The target is a thiol:disulfide interchange protein from Planctomycetaceae: MKRALCLTALVTLSIFTLSTNSQAAPPFSFSKQAEPELNWQSDLQAAHKVATAQNKPMLLVFGADWCHYCKKLERETLNSKELSTYVNQSFVPVHIDVDKEKKVAQILKVSGLPCTIVLSPNADLLGRIDGFHTASPFHKQLEAARVKHQVIQRASSTAQ

The starting binder is a nanobody, numbered sequentially along its chain: EVQLVESGGGLVQAGGSLRLSCAASGRTSSINAMGWFRQAPGKERTFVARIESSDGSTYYADSVKGRFTISRDNAKNTVYLQMNSLKPEDTAIYYCAAIRYTDPYTELYYWGQGTQVTVSS

Backbone model:
Amino acid sequence: MKRALCLTALVTLSIFTLSTNSQAAPPFSFSKQAEPELNWQSDLQAAHKVATAQNKPMLLVFGADWCHYCKKLERETLNSKELSTYVNQSFVPVHIDVDKEKKVAQILKVSGLPCTIVLSPNADLLGRIDGFHTASPFHKQLEAARVKHQVIQRASSTAQ
Amino acid sequence: EVQLVESGGGLVQAGGSLRLSCAASGRTSSINAMGWFRQAPGKERTFVARIESSDGSTYYADSVKGRFTISRDNAKNTVYLQMNSLKPEDTAIYYCAAIRYTDPYTELYYWGQGTQVTVSS
Repeated sequence: MKRALCLTALVTLSIFTLSTNSQAAPPFSFSKQAEPELNWQSDLQAAHKVATAQNKPMLLVFGADWCHYCKKLERETLNSKELSTYVNQSFVPVHIDVDKEKKVAQILKVSGLPCTIVLSPNADLLGRIDGFHTASPFHKQLEAARVKHQVIQRASSTAQ
Repeated sequence: EVQLVESGGGLVQAGGSLRLSCAASGRTSSINAMGWFRQAPGKERTFVARIESSDGSTYYADSVKGRFTISRDNAKNTVYLQMNSLKPEDTAIYYCAAIRYTDPYTELYYWGQGTQVTVSS
């Protein structure tokens, strides 16, 4: 009980550090240009922990602050009413900044932006979407990846 | 293929100025934007400035706004970075980038070899 109260206080104190995001969020930042309804994870490690706990695929959205089509994808596609609800229910979304995560981008062969990659919690490649797309074709590709994850889940549970 | 050659780097005292140049050659008709990035010792490469070929729109990192100016000579496919009021924190290898837009609205990046800028106190 005492340890739980300390953890709760530390979590509330970390919320106050969000004020630094407003200083670092220029007009070209993902966070500046989008009013996200999505449950964005803070980094790939956090996304992996949530994805493992919830048995959901990760949605890795590769971009950068200076990428114009990345901002368009965020604003018009990912934050659309239908797609944001669908993604929150079925995926664990995370932004991957290619300037900060060069090795991750290299391993996944991300050479152009935006790039969206869907991974299982075990890092199986479930889907890859290059470039900007409107919500309907983007949704179709995400659904294909979600179904592929379900197939892998069934195979893994029977192979126990 | 696009080739990029940076020049104009060097050693300068804090408060001084430098002008970087980047000349693009090869298939330059397909370049949609050009920009500058930098990599400080032990850090990742970060964005500095970008200029669009189509309308000349410019974009800057917050850390350089008001001090750095990007400009372009479209006839020469050359981009410039005027760096004023330089600080020791600006010390980095500066990379030129050329950016091509492809279908489906993808940004492809081509990089120069970099030029060293050192700002002494």

The site centres on the target's Trp66, Cys67, His68 and Tyr69, where a loop runs into a helix. Beside them lie a loop from Ser111 to Pro114 and a stretch from Asp130 to His133. All structures here are computed, and so is every verdict on whether a change raises, lowers or preserves binding.

At the start, the nanobody's Phe37, Phe47, Arg50 and Tyr109 gather around the target's Trp66, while its CDR3 loop reaches across Tyr69 to Phe132. Within CDR3, Glu107 hydrogen-bonds to the backbone of the target's His68, Tyr69 and Leu113. At the edge, framework Glu44 forms a salt bridge with the target's Lys102.

The first trial combines R50Y, P104D and L108A, and what these do to predicted binding is weaken it greatly. Beforehand, the binder's Arg50 donates a hydrogen bond to the target's Trp66 backbone, Pro104 rests against the target's Asp130 and His133, and Leu108 grazes its Ser111 and Gly112. Afterwards the model cannot place the nanobody reliably, so there are no new contacts to read. An aspartate near Asp130 could be repelled, but any of the three changes might be responsible. The starting design remains the current lead.

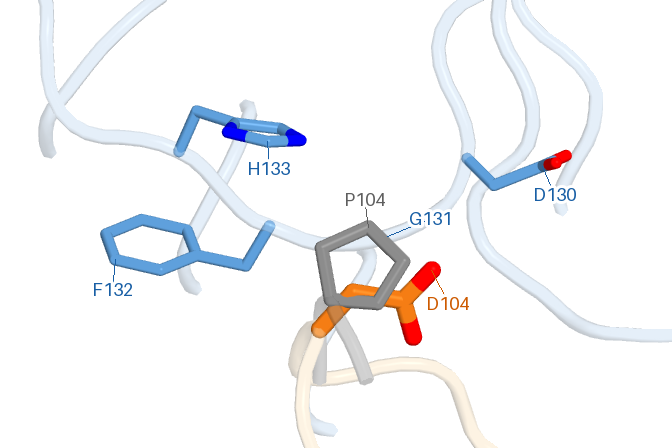
P104D near the target's Asp130, Phe132 and His133, with the old side chain gray, the new one orange and target residues blue. Only one of the repeated predictions is pictured each time, with dashes for its possible hydrogen bonds; the text counts only contacts that most of the models share.

For T106L with Y109V, both in CDR3, the calculations indicate that complex formation is favored. Leu106 keeps the threonine's contacts with the target's Gly112 and Leu113 and extends to Asp130 and Gly131. Val109 still meets the target's Trp66, and the binder's Ile99 now joins it. Perhaps the smaller residue at 109 lets aliphatic side chains close around the indole, though the credit cannot be divided between the changes. Both are carried forward.

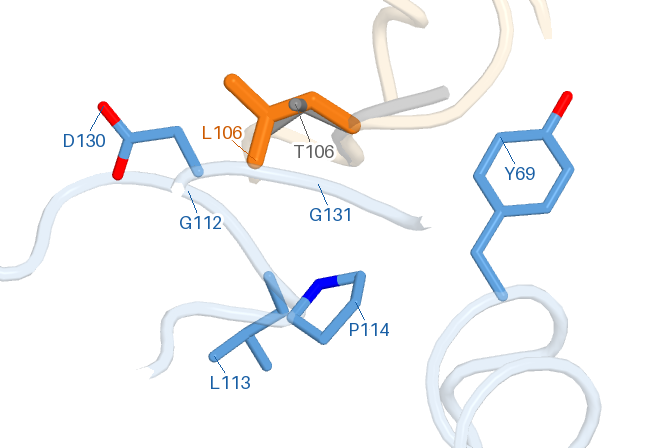
T106L among the target's Gly112, Leu113, Asp130 and Gly131.

When L106V is applied next, binding should strengthen. Valine stays against the target's Gly112 and Asp130 but draws back from Leu113 and, in this model, Gly131, while the binder's Pro104 gains contact with Asp130. Reach is evidently not everything. Glycines leave the target's backbone exposed, and a short, branched side chain may sit more comfortably on such a surface. Val106 joins the current lead.

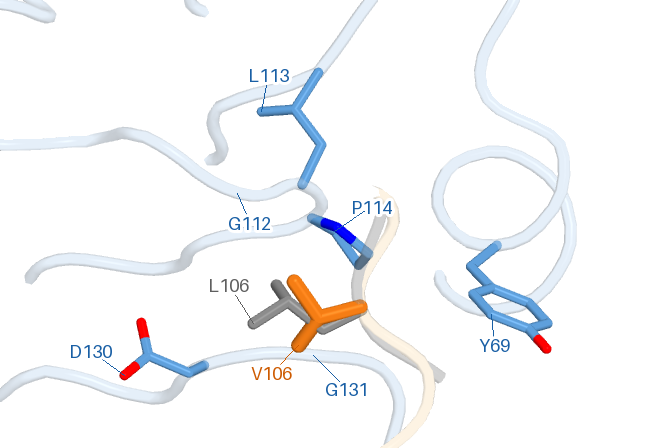
L106V beside the target's Gly112, Leu113 and Asp130.

The set R50K, P104L and Y105K is worth a look, because it improves predicted binding. In CDR2, Lys50 preserves the hydrogen bond to the target's Trp66 backbone but gives up arginine's contact with His68. Leu104 only skims the target's Asp130 to Phe132, where proline had closer contact and a backbone hydrogen bond. Lys105, like the tyrosine before it, lies against the target's Tyr69 and Phe132 and bonds to the latter's backbone; lysine's methylene chain can cover aromatic rings while its charge stays solvated. The binder's Glu44 and Tyr59 also lose contact with the target's Lys100 and His68, respectively. These losses leave the gain unexplained, and all three changes go forward together.

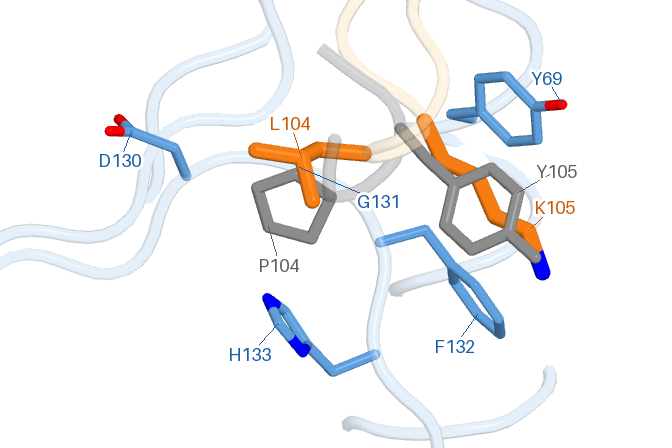
Y105K and P104L beside the target's Tyr69, Asp130 and Phe132.

For K105R with V106L, the expected effect on affinity is detrimental. Arg105 reproduces lysine's contacts with the target's Tyr69 and Phe132, and Leu106 adds Leu113 to the Gly112, Asp130 and Gly131 that valine now touches. The earlier direct comparison of leucine and valine makes position 106 a reasonable suspect, although arginine may contribute. Neither change is kept.

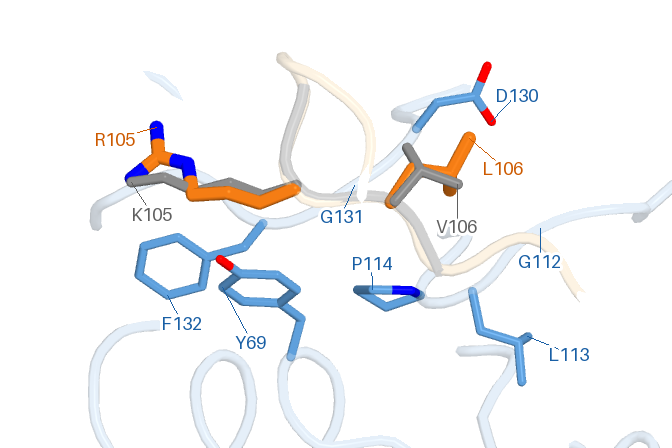
V106L and K105R with the target's Tyr69, Leu113, Gly131 and Phe132.

What Y59Q does to modelled binding is strengthen it. In the current lead, this CDR2 tyrosine has no lasting contact with the target, whereas glutamine hydrogen-bonds to the backbone of the target's Asp65. The flexible amide seems to reach a polar partner that the rigid ring misses, securing the loop right beside Trp66. Gln59 is carried forward.

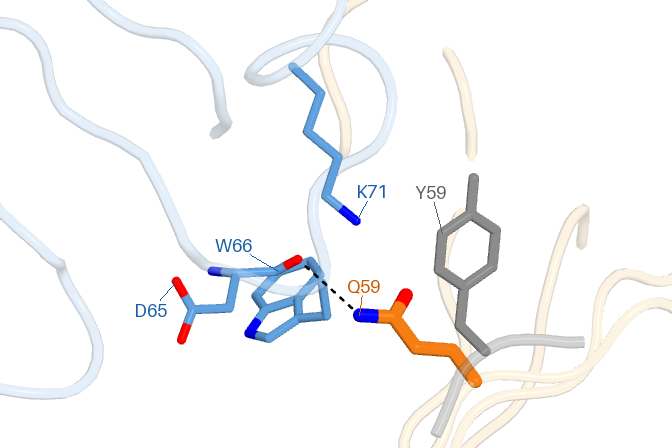
Y59Q near the target's Asp65, Trp66 and Lys71.

With K50R, I99V and V109K together, the calculations indicate that complex formation is strongly disfavored. All three binder positions face the target's Trp66. Arg50 maintains the backbone hydrogen bond, but the shorter Val99 loses hold of the tryptophan, and Lys109, though still touching it, brings a charge into a greasy cluster. Since arginine was present in earlier leads, the disturbed hydrophobic cover is the likelier cause. The current lead stands.

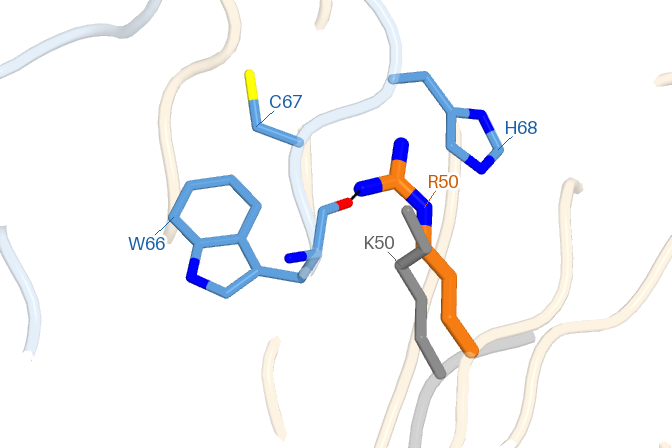
K50R beside the target's Trp66, Cys67 and His68.

When K105Y and V109K are applied, binding should weaken sharply. Tyr105 abandons the target's Tyr69 and Phe132 for Gly112 and Gly131, and Lys109 leaves Trp66. The binder's Tyr101 loses the target's Tyr69, while Val106 trades its Gly112 and Asp130 contacts for a backbone bond to Leu113. The binder's Leu108 moves against Trp66. This looks like a wholesale shift of CDR3 that the new contacts cannot repay, and the pair is dropped.

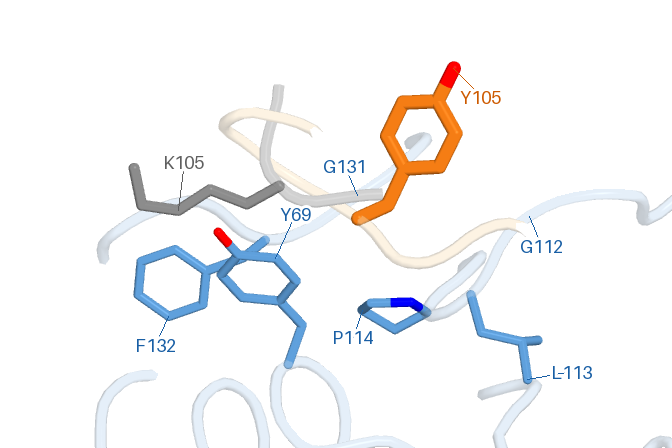
K105Y with the target's Tyr69, Gly112, Gly131 and Phe132.

L108E with V109K deserves a look, because it badly impairs predicted binding. Glu108 loses leucine's light touch on the target's Ser111 and Gly112, and Lys109 stays against Trp66. The contacts change little for so large an effect, though taking water away from a charged group can be costly even where packing survives. Neither change is retained.

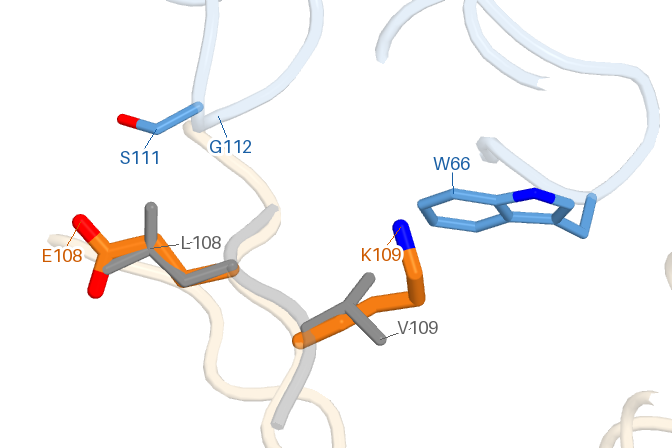
V109K and L108E near the target's Trp66, Ser111 and Gly112.

For V109K alone, the expected effect on affinity is severely detrimental. Both position 109 and the binder's Ile99 come away from the target's Trp66. The binder's Lys105 loses the target's Tyr69 and its backbone bond to Phe132, while Leu104 moves onto those rings and Tyr101 reaches His68. Valine thus appears to help hold CDR3 in register. This change could by itself account for the preceding three results, so they say little about its companions. Val109 stays.

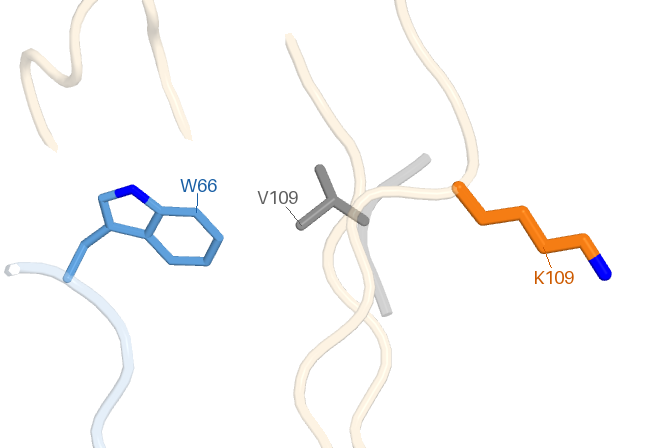
V109K beside the target's Trp66.

What Q59Y and K105F do to predicted binding is weaken it. Tyr59 forfeits the hydrogen bond to the target's Asp65, while Phe105 keeps lysine's contacts with Tyr69 and Phe132. Undoing the useful glutamine may be explanation enough; if the aromatic ring at 105 offers anything, it does not compensate. The current lead is unchanged.

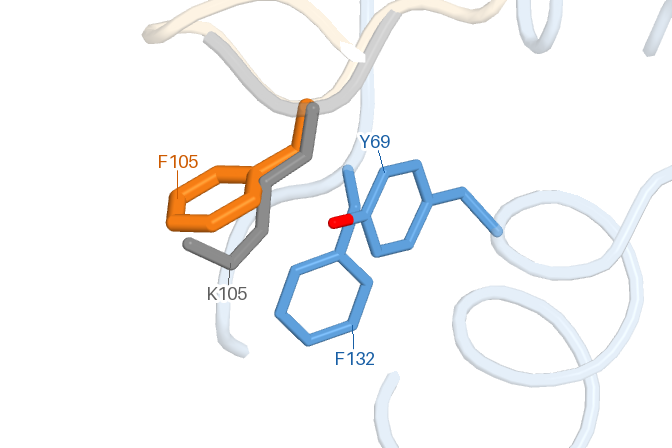
K105F next to the target's Tyr69 and Phe132.

For Y101A, the calculations indicate that complex formation is disfavored. This CDR3 position still touches the target's Tyr69 as alanine, but a methyl group covers far less surface than a ring, which probably explains the loss. Tyr101 is retained.

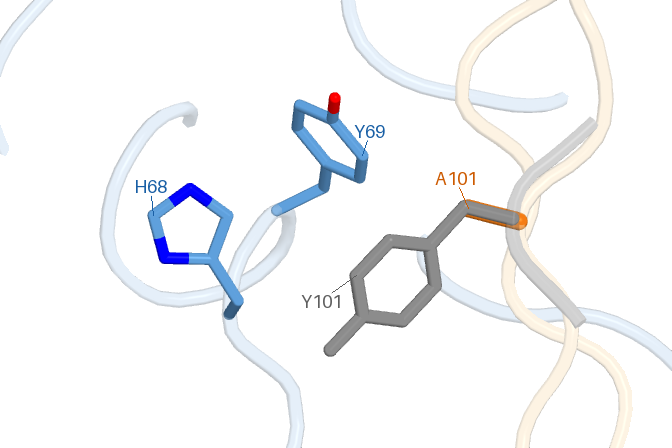
Y101A near the target's His68 and Tyr69.

When T102I, K105Y and L108E are applied, binding should fall steeply. The binder's position 102 has no persistent target contact as either residue, and Glu108 brushes the target's Ser111 and Gly112 much as leucine does. Tyr105 stays against the target's Tyr69 and Phe132 but loses the backbone hydrogen bond. That may matter, yet tyrosine made this bond in an earlier lead, so the ring alone cannot be blamed. All three are discarded.

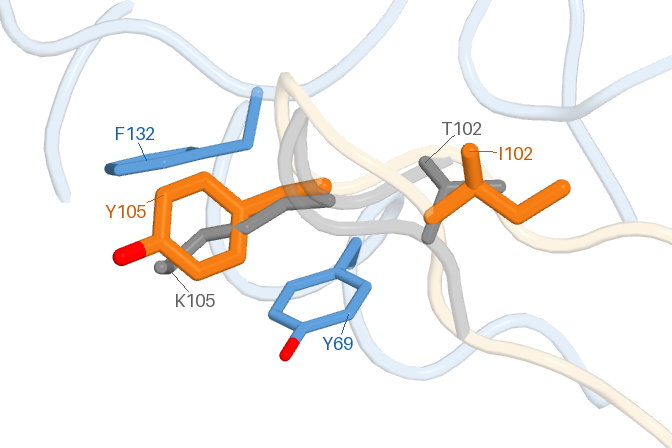
K105Y and T102I with the target's Tyr69 and Phe132.

K50L merits attention, because it greatly impairs modelled binding. Leucine has no side-chain donor for the backbone of the target's Trp66 and makes only glancing contact with that residue. The binder's Gln59 also loses its bond to Asp65, and Lys105 loses Tyr69 and its bond to Phe132. Leu104 moves onto those rings and Val106 onto Trp66. The lysine's hydrogen bond seems to position much of the interface, and Lys50 stays.

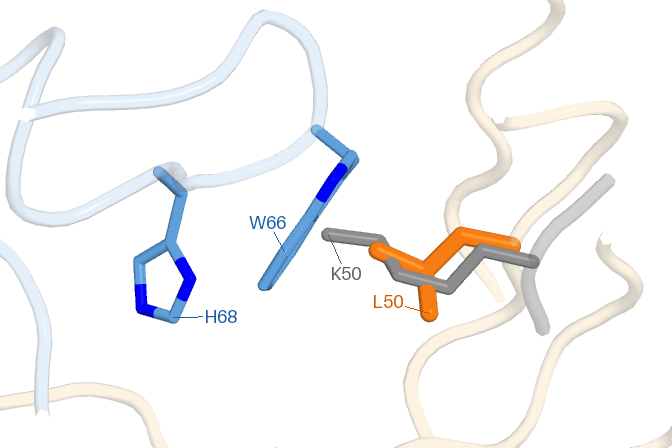
K50L near the target's Trp66 and His68.

For E107Q, the expected effect on affinity is strongly detrimental. Glutamine keeps the hydrogen bonds to the backbone of the target's His68, Tyr69 and Leu113, but packing against His68 lapses, as does the bond from the binder's Lys105 to Phe132. His68 and Tyr69 sit at the start of a helix, where free backbone NH groups and the helix dipole welcome a negative charge. A neutral amide can mimic the geometry but presumably not the electrostatics. Glu107 is kept.

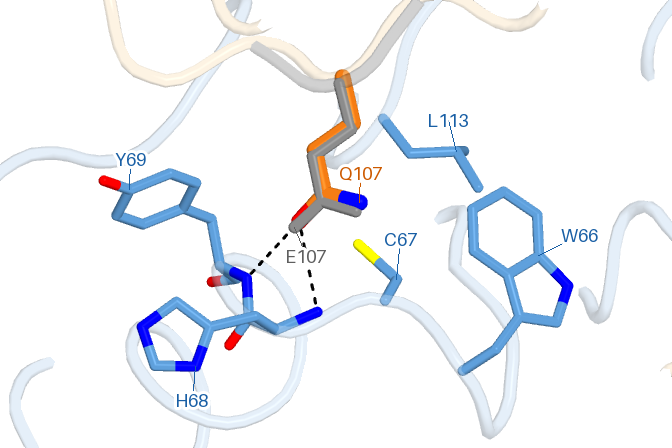
E107Q with the target's Cys67, His68, Tyr69 and Leu113.

What E107Q does with L108R alongside is weaken predicted binding greatly. Gln107 now retains all of glutamate's contacts, and Arg108 turns leucine's faint touch into a hydrogen bond with the target's Ser111. The binder's Lys105 again loses its bond to Phe132. A new hydrogen bond at the rim apparently cannot replace the charge at 107, and the pair is dropped.

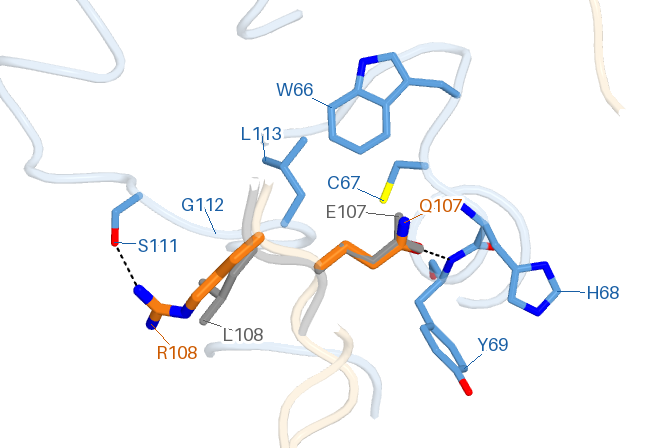
E107Q and L108R with the target's His68, Tyr69, Ser111 and Leu113.

The best design overall carries R50K, Y59Q, P104L, Y105K, T106V and Y109V. It is predicted to bind far better than the starting nanobody, with a confidently modelled interface.

Its sequence is: EVQLVESGGGLVQAGGSLRLSCAASGRTSSINAMGWFRQAPGKERTFVAKIESSDGSTQYADSVKGRFTISRDNAKNTVYLQMNSLKPEDTAIYYCAAIRYTDLKVELVYWGQGTQVTVSS

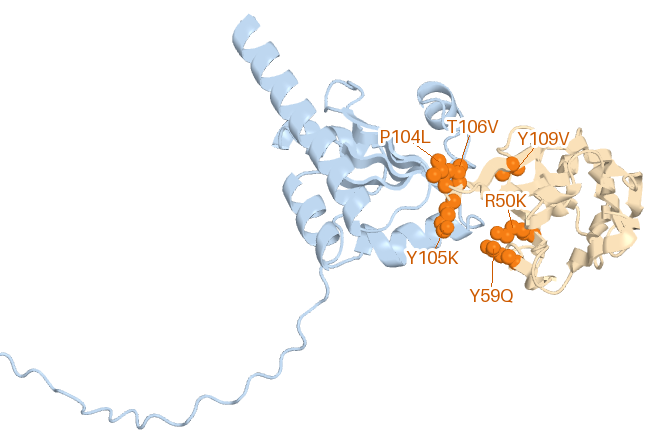
The whole final complex, with the target pale blue, the binder pale orange and the side chains that differ from the start as orange spheres.

The predictions favor a binder that wraps the target's Trp66 in uncharged, hydrophobic side chains, here Phe37, Phe47, Ile99 and Val109, and addresses the nearby backbone with polar ones. That means a donor such as Lys50 for Trp66, Gln59 for Asp65, and a negatively charged Glu107 for the helix start at His68 and Tyr69. They also favor a large side chain like Tyr101 against the target's Tyr69, and compact Val106 over its Gly112 and Gly131. Lys105 fits against the target's Tyr69 and Phe132, though its own contribution is never isolated. The changes they argue against are lysine at 109, leucine at 50, loss of the charge at 107, trimming of the ring at 101 and extra bulk at 106.